Target, the bacterial mobilisation protein MobC from Alistipes (possibly a single domain): MKKNPKGGRPPKSASEKLKERLTVKMAAADYYALRGKARAAGLTWAEYARTALSRSVVRQRLTAEQMTLLRQLAGMANNLNQLARKANSAGYVQAAAECTALIEKIDTLIDQINE

Starting design, a 94-residue minibinder: MKKFSEIYEEMKKELDELESLFKEVKEVGDDIEKKIELKVKMLEVAAKIVSNYADLYLVLLSATGPSEEAKKKVESIYEAGKKDKKELAELLKQ

The two are predicted to dock like this:
């Protein structure tokens, strides 16, 4: 009868270890508000802080994707301007006017997103 | 398929929806989960706008007849729309 001693538990990867530390000061009111949020979520303060910081990185990524959206909208506005000129030259005056209205709306959105 | 005016009305509504979502993002304050939700919705609406933009150009091109310049423009719009759709799909996979 043989038995192969089963190995121990798998070790944590280097990416799972908590090796880095961040220290911050904050106003007491902000501290107690965040502490209340951690308690409501059923998390330790450290767990809550790590989660909140990770979501801040996600928000920055979504902001970068907003800049991509801005570039796409600007490209569409330029292409619609060329399309409006073709439509007008071909006698499709209503379609040209509608393209112009879309361009104005896109430009307004670009201005709002850039604020 | 869809007529130019139908695509125009759809795009107008989608641009209005995008504007409304942007105003909501400004109003949300510090609710990070709600802000992420709203920004994902904005990108979903943007994908619809890109799709309708490509359709708008195709409908007008079919009405005005092909030319070498128009062919190049159609190809450019399709490639831009494909790229935009791919980029949005990657964002929605979060």

The site is almost entirely helical and runs from target Arg55 to about Ile113, with Tyr92 in a loop. It mixes hydrophobic side chains, such as Leu62, Met76 and Leu102, with polar and charged ones, such as Gln72, Asn79 and Lys105.

All structures here are computed, and each change in binding reflects a model's assessment of the predicted interface rather than a measurement. Each round makes replacements in the template, the best design so far. The first template is the starting design, which has no reliable modelled pose.

## Round 1: positions 70 and 74

A70S/V74A, both in the binder's third helix, greatly increases predicted affinity and becomes the template. The binder now takes a defined position, with Ser70 hydrogen bonding to target Lys86, a bond alanine's side chain cannot make. Ala74 has no consistent target contact. One bond hardly explains so large a change, and neither replacement can be credited alone.

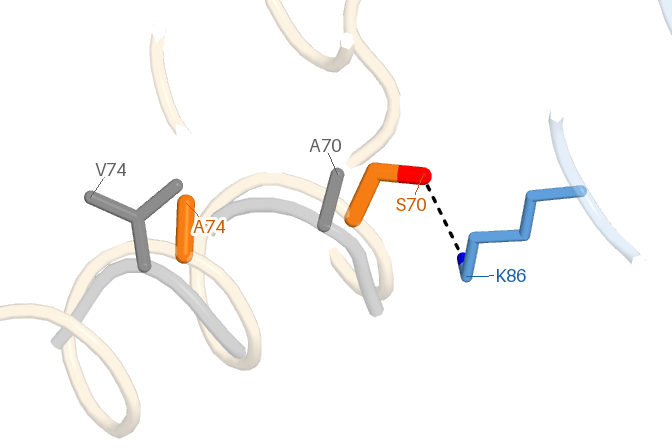
A70S/V74A with target Lys86, showing old side chains in gray, new ones in orange and target residues in blue. Only one of the repeated predictions is pictured each time, with dashes for its possible hydrogen bonds; the text follows the consensus of the predictions, so the two can differ.

## Round 2: positions 15 and 22

L15F/F22A is expected to be a much weaker binder and is set aside. In the template's first helix, Leu15 rests against target Lys105 and Ile106, and Phe22 against Gln112 and Ile113. The variant cannot be placed with confidence. A ring may crowd the first spot, while alanine probably leaves the second underfilled.

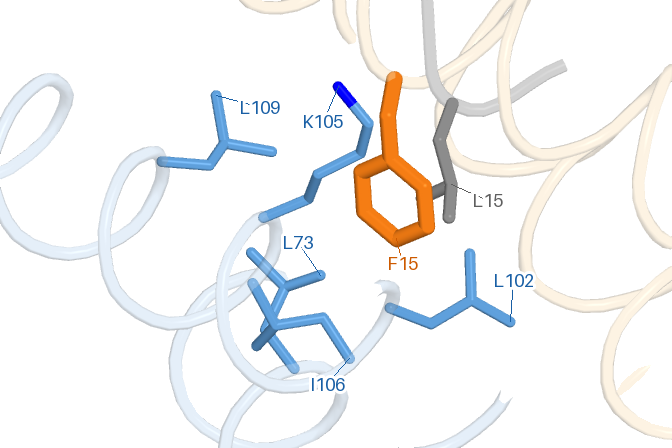
L15F among target Leu73, Leu102, Lys105, Ile106 and Leu109.

## Round 3: positions 8 and 91

With Y8N/L91I, predicted affinity decreases sharply, and the template stays. Binder Tyr8 had covered target Glu98 and Leu102, while Leu91, in the third helix, met Thr68 and hydrogen bonded through its backbone to Arg61. No clear pose remains. Asparagine offers far less packing surface, and isoleucine's branch near the backbone may suit the helix less well.

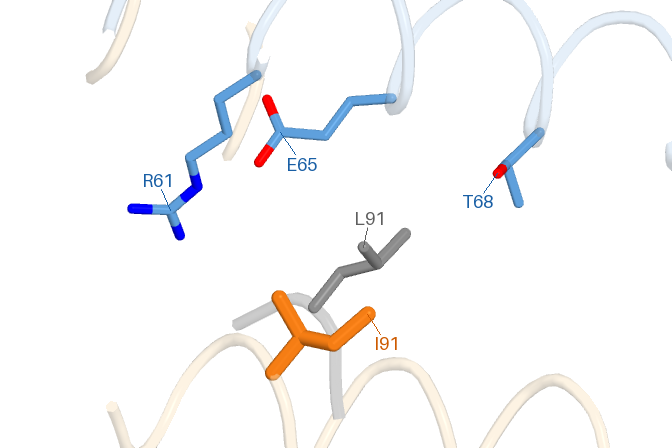
L91I, laid onto the template's pose, with target Arg61, Glu65 and Thr68.

## Round 4: positions 19 and 77

E19D/I77F is dropped after a large decrease in predicted affinity. Binder Glu19 had formed a salt bridge with target Lys105, touched Leu109 and hydrogen bonded to Gln112; Ile77 lay against Asn79. The variant's placement is uncertain. Aspartate keeps the charge but may lack the reach, and phenylalanine may not fit the space isoleucine fills.

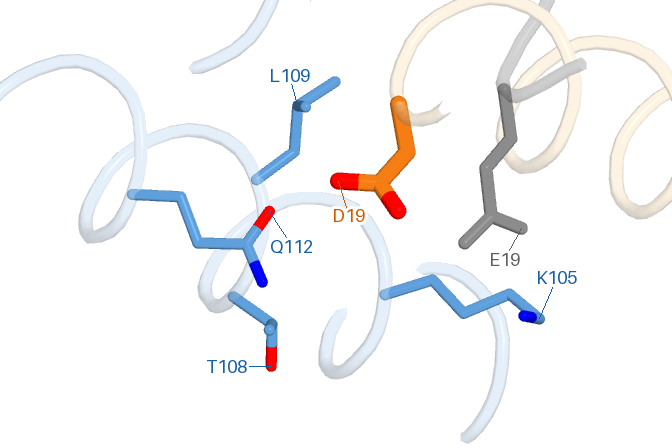
E19D with target Lys105, Thr108, Leu109 and Gln112.

## Round 5: positions 23 and 53

K23F/Y53R is expected to bind far more weakly and is not kept. Binder Lys23 only grazes target Gln112, but Tyr53, in the second helix, lies across Met76, Asn79 and Leu80 and hydrogen bonds to Asn79. The model finds no dependable pose for the variant. Putting a charge on this largely hydrophobic patch is the likelier cause, though it is not tested alone.

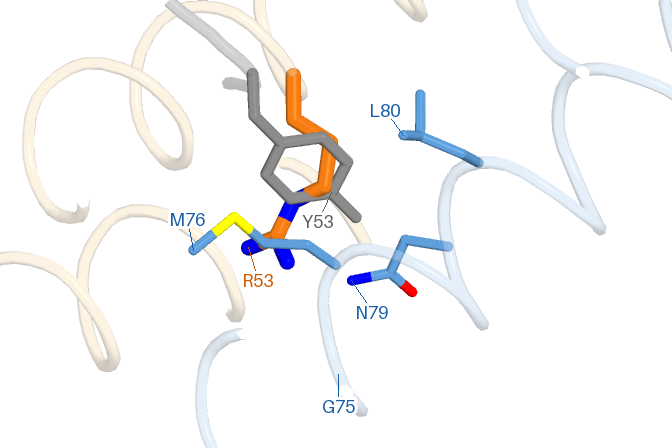
Y53R with target Gly75, Met76, Asn79 and Leu80.

## Round 6: positions 84 and 92

Predicted affinity decreases with D84N/L92W, so the template is unchanged. Binder Asp84 had packed against target Gln72 and bonded to it through the backbone; Asn84 keeps a hydrogen bond but loses the packing. Trp92 gives up leucine's faint contact with target Arg61. Contacts also shift elsewhere: binder Glu33 gains a salt bridge to target Arg55, while binder Ile32 leaves target Val58. This suggests a small repositioning that costs more than it gains.

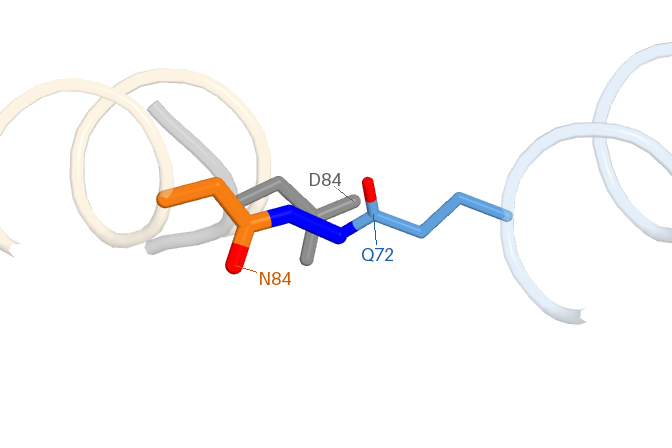
D84N beside target Gln72, with the old binder laid onto the new pose.

## Round 7: positions 39 and 87

K39L/E87Y brings a steep decrease in predicted affinity and is discarded. Binder Lys39, in the second helix, had leaned on target Leu62, while Glu87, in the third, met Thr68 and formed a salt bridge with Arg71. No trustworthy pose survives. Tyrosine cannot replace that charge pair, and leucine offers nothing polar to nearby target Glu65 and Gln66.

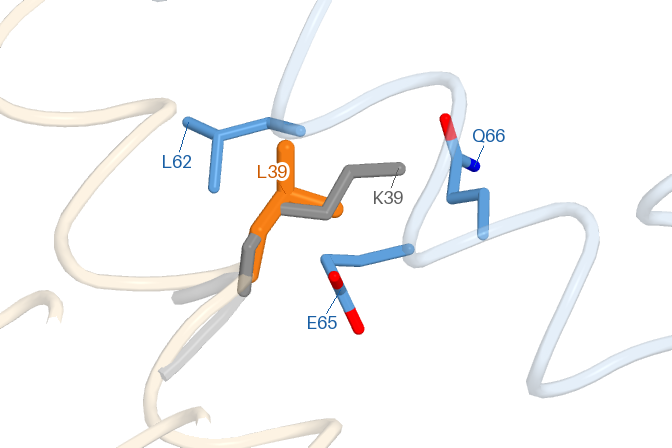
K39L with target Leu62, Glu65 and Gln66.

## Round 8: positions 26 and 39

K26H/K39N is expected to be a much stronger binder and becomes the template. Binder Asn39 keeps lysine's contact with target Leu62 and adds hydrogen bonds to that residue's backbone and to Glu65 and Gln66. A short amide, able to both donate and accept, appears well matched to this polar cluster. His26 loses lysine's salt bridge to target Glu115 and only brushes it and Gln112. The contacts point to Asn39, although the pair is never separated.

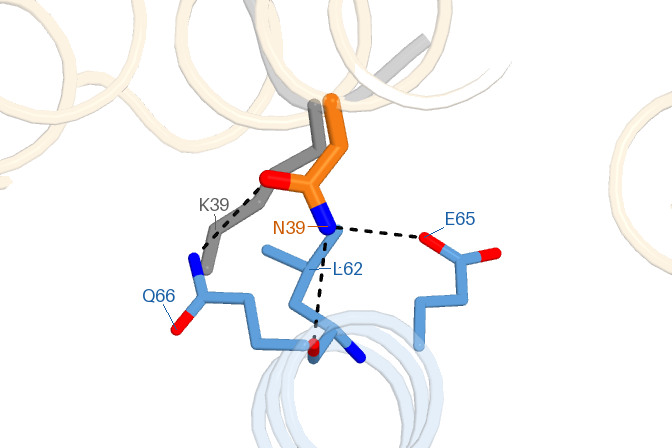
K39N with target Leu62, Glu65 and Gln66.

## Round 9: positions 32 and 81

I32W/G81A increases predicted affinity and is carried forward. In the second helix, binder Ile32 reached only target Val58, whereas Trp32 spreads across Arg55, Val58, Arg59 and Leu62. Its broad ring plausibly suits both the hydrophobic residues and the long arginine side chains. Binder Lys35 also gains contact with target Leu62. Position 81 has no lasting target contact before or after, but alanine may steady the third helix.

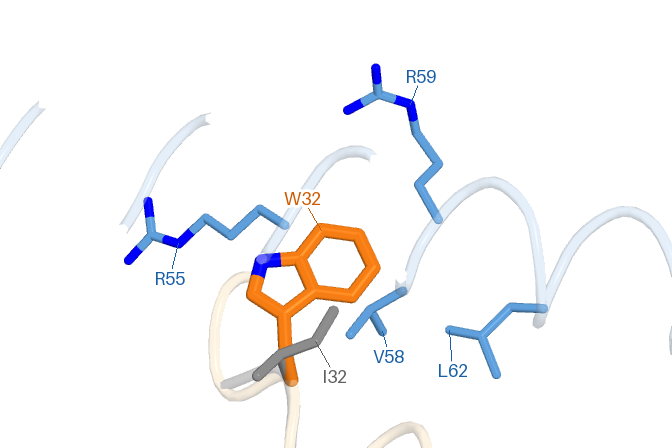
I32W with target Arg55, Val58, Arg59 and Leu62.

## Round 10: positions 77 and 84

I77V/D84H is expected to be a far weaker binder and is passed over. Binder Ile77 and Asp84 had held the third helix against target Asn79 and Gln72, and the variant has no settled pose. Valine may fall short of Asn79, while histidine changes both shape and charge beside Gln72.

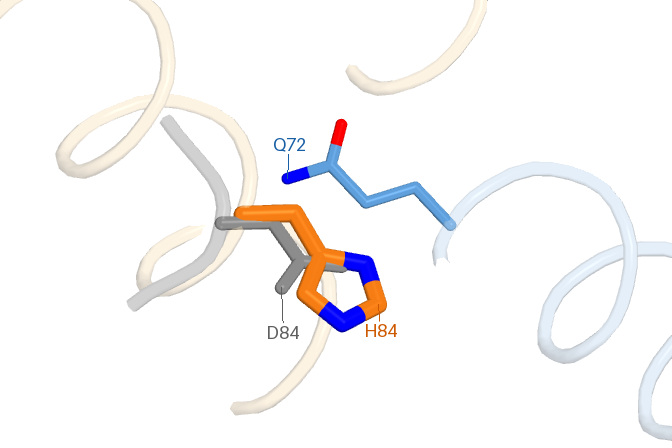
D84H beside target Gln72.

## Round 11: positions 4 and 35

For F4M/K35L, predicted affinity decreases, and the template stands. Binder Phe4 covers target Ala95, Glu98 and Cys99, but Met4 reaches only Ala95. Leu35 keeps lysine's contact with target Leu62 and adds Arg59, yet binder Trp32 loses both. Leucine may be competing with the tryptophan for the same surface.

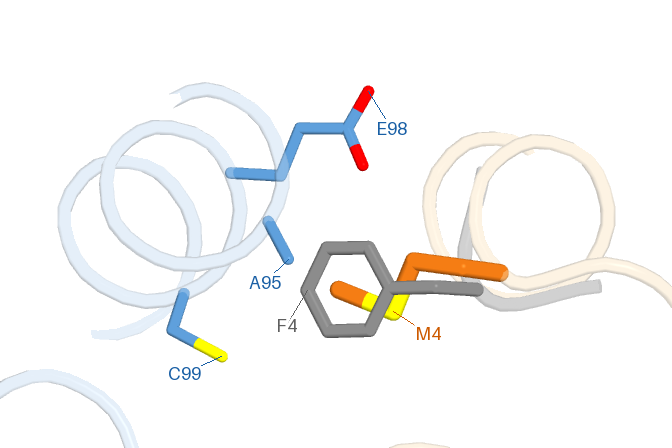
F4M with target Ala95, Glu98 and Cys99, the old binder laid onto the new pose.

## Round 12: positions 8 and 15

Y8F/L15I causes a large decrease in predicted affinity and is not adopted. Binder Tyr8 had sat on target Glu98 and Leu102, and Leu15 on Lys105 and Ile106. Removing a hydroxyl and moving a methyl branch leaves the pose unresolved. A close shape requirement is possible, but the contacts do not explain the size of the loss.

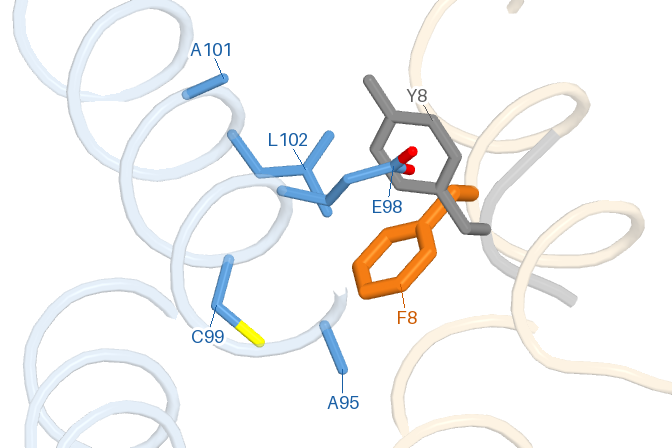
Y8F with target Ala95, Glu98, Cys99, Ala101 and Leu102.

## Round 13: positions 57 and 88

Y57F/L88K is expected to bind much more weakly, leaving the template in place. In the second helix, Phe57 keeps tyrosine's contact with target Leu83 but loses Asn79. Lys88 trades leucine's packing against target Gln72 for a hydrogen bond. Farther away, binder Trp32, Lys35 and Met42 lose contact with target Arg59, Leu62 and Leu69, respectively. The new bond seemingly cannot offset the looser fit.

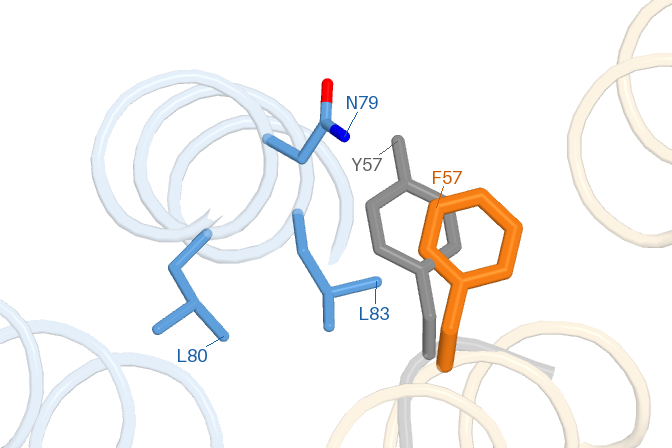
Y57F with target Asn79, Leu80 and Leu83.

## Round 14: positions 16 and 84

Predicted affinity decreases steeply with D16E/D84N, which is set aside. Binder Asp16 had formed a salt bridge with target Lys105, and Asp84 sat against Gln72. The variant cannot be positioned reliably. Asn84 still allowed a pose in round 6, so the longer Glu16 may contribute, though the template has changed since then.

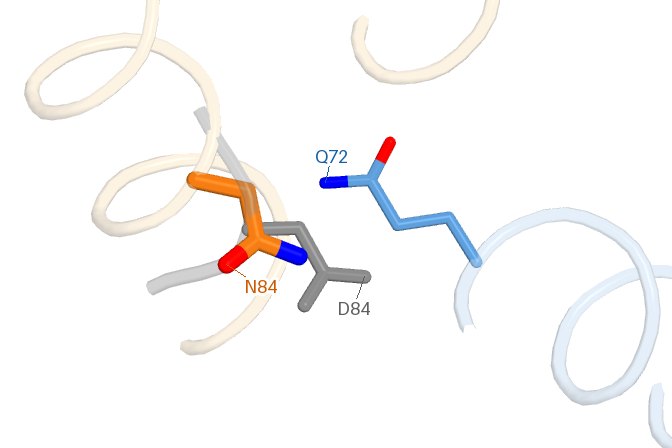
D84N beside target Gln72.

## Round 15: positions 63 and 87

A63G/E87K is expected to be a much weaker binder and goes no further. Binder Ala63 had touched target Tyr92 and hydrogen bonded to it through the backbone, while Glu87 engaged Thr68, Arg71 and Gln72. A defined pose is lost. Glycine removes a packing methyl and may loosen the second helix, and lysine would face the like charge of Arg71.

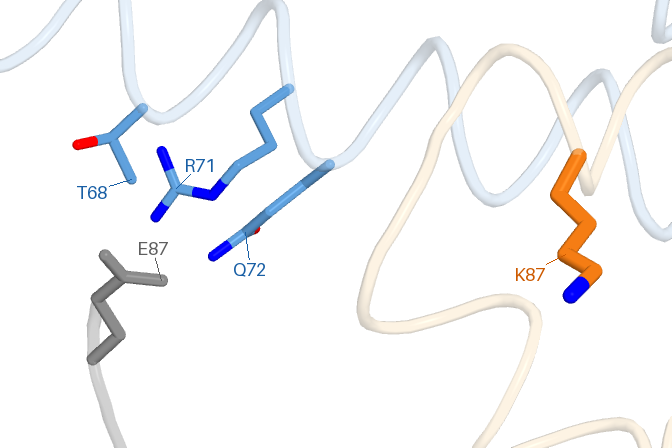
E87K, laid onto the template's pose, with target Thr68, Arg71 and Gln72.

## Round 16: positions 50 and 94

V50Y/Q94Y greatly decreases predicted affinity, so the template is retained. Binder Tyr50 keeps valine's contact with target Met76 and adds packing on Gln72 and a hydrogen bond to its backbone. Terminal Tyr94 rests on target Arg61, which glutamine only skimmed. However, binder Met42 and Leu43 both leave target Leu69, and Phe22 shifts onto it from Gln112. The extra bulk may disturb how the helices sit.

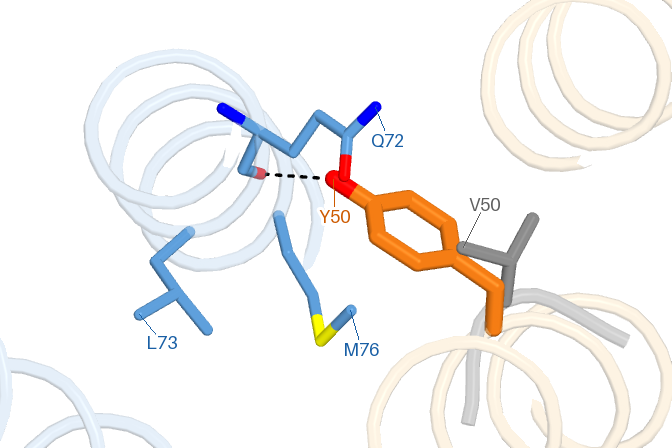
V50Y with target Gln72, Leu73 and Met76.

## Round 17: positions 56 and 87

With L56R/E87N, the design is expected to be a far weaker binder and is not kept. Binder Leu56 had lightly touched target Leu80, Leu83 and Leu102, and Glu87 paired with Arg71. No convincing pose emerges. Arginine probably fits poorly among leucines, and asparagine cannot form the salt bridge.

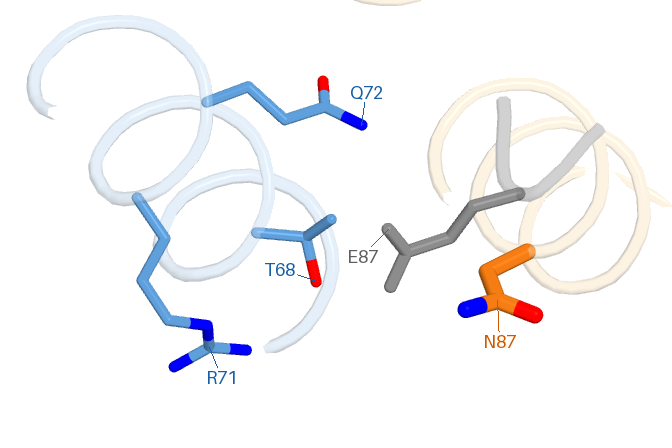
E87N with target Thr68, Arg71 and Gln72.

## The resulting design

The best design overall comes from round 9 and carries K26H/I32W/K39N/A70S/V74A/G81A. It has a confidently modelled interface and is expected to be a much stronger binder than the start.

Its sequence: MKKFSEIYEEMKKELDELESLFKEVHEVGDDWEKKIELNVKMLEVAAKIVSNYADLYLVLLSATGPSEESKKKAESIYEAAKKDKKELAELLKQ

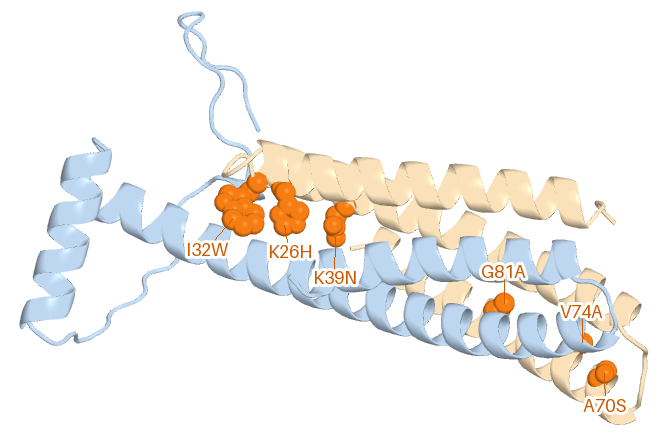
The whole final complex, with the target pale blue, the binder pale orange and side chains that differ from the start as orange spheres.

## What this target wants

The predictions favor contact from all three binder helices, though paired replacements leave each position's importance an inference. On the first helix, they favor aromatic Phe4 and Tyr8 over target Ala95 to Leu102, Leu15 against Ile106, and Phe22 against Ile113. Acidic Asp16 pairs with target Lys105, and Glu19 bonds to Gln112.

On the second helix, they favor a broad ring at 32 over target Arg55 to Leu62 and a short amide at 39 beside Glu65. Hydrophobic Met42 and Leu43 cover target Leu69, and compact Val50 meets Met76. Tyr53 and Tyr57 suit the mixed surface around target Asn79, while Leu60, Ala63 and Thr64 extend the contact to Tyr92.

On the third helix, they favor Ile77 against target Asn79, Asp84 and Leu88 at Gln72, and glutamate at 87 facing Arg71. Every variant that replaces Asp84 or Glu87 has lower predicted affinity. Small residues at 70, 74 and 81 accompany the gains without making steady contacts in the final model.

The predictions weigh against charges on the hydrophobic patch around target Met76 and Leu80, and against added bulk that displaces existing packing. Even conservative replacements at binder positions 8, 15, 16, 19, 57 and 77 appear only in designs expected to bind much more weakly.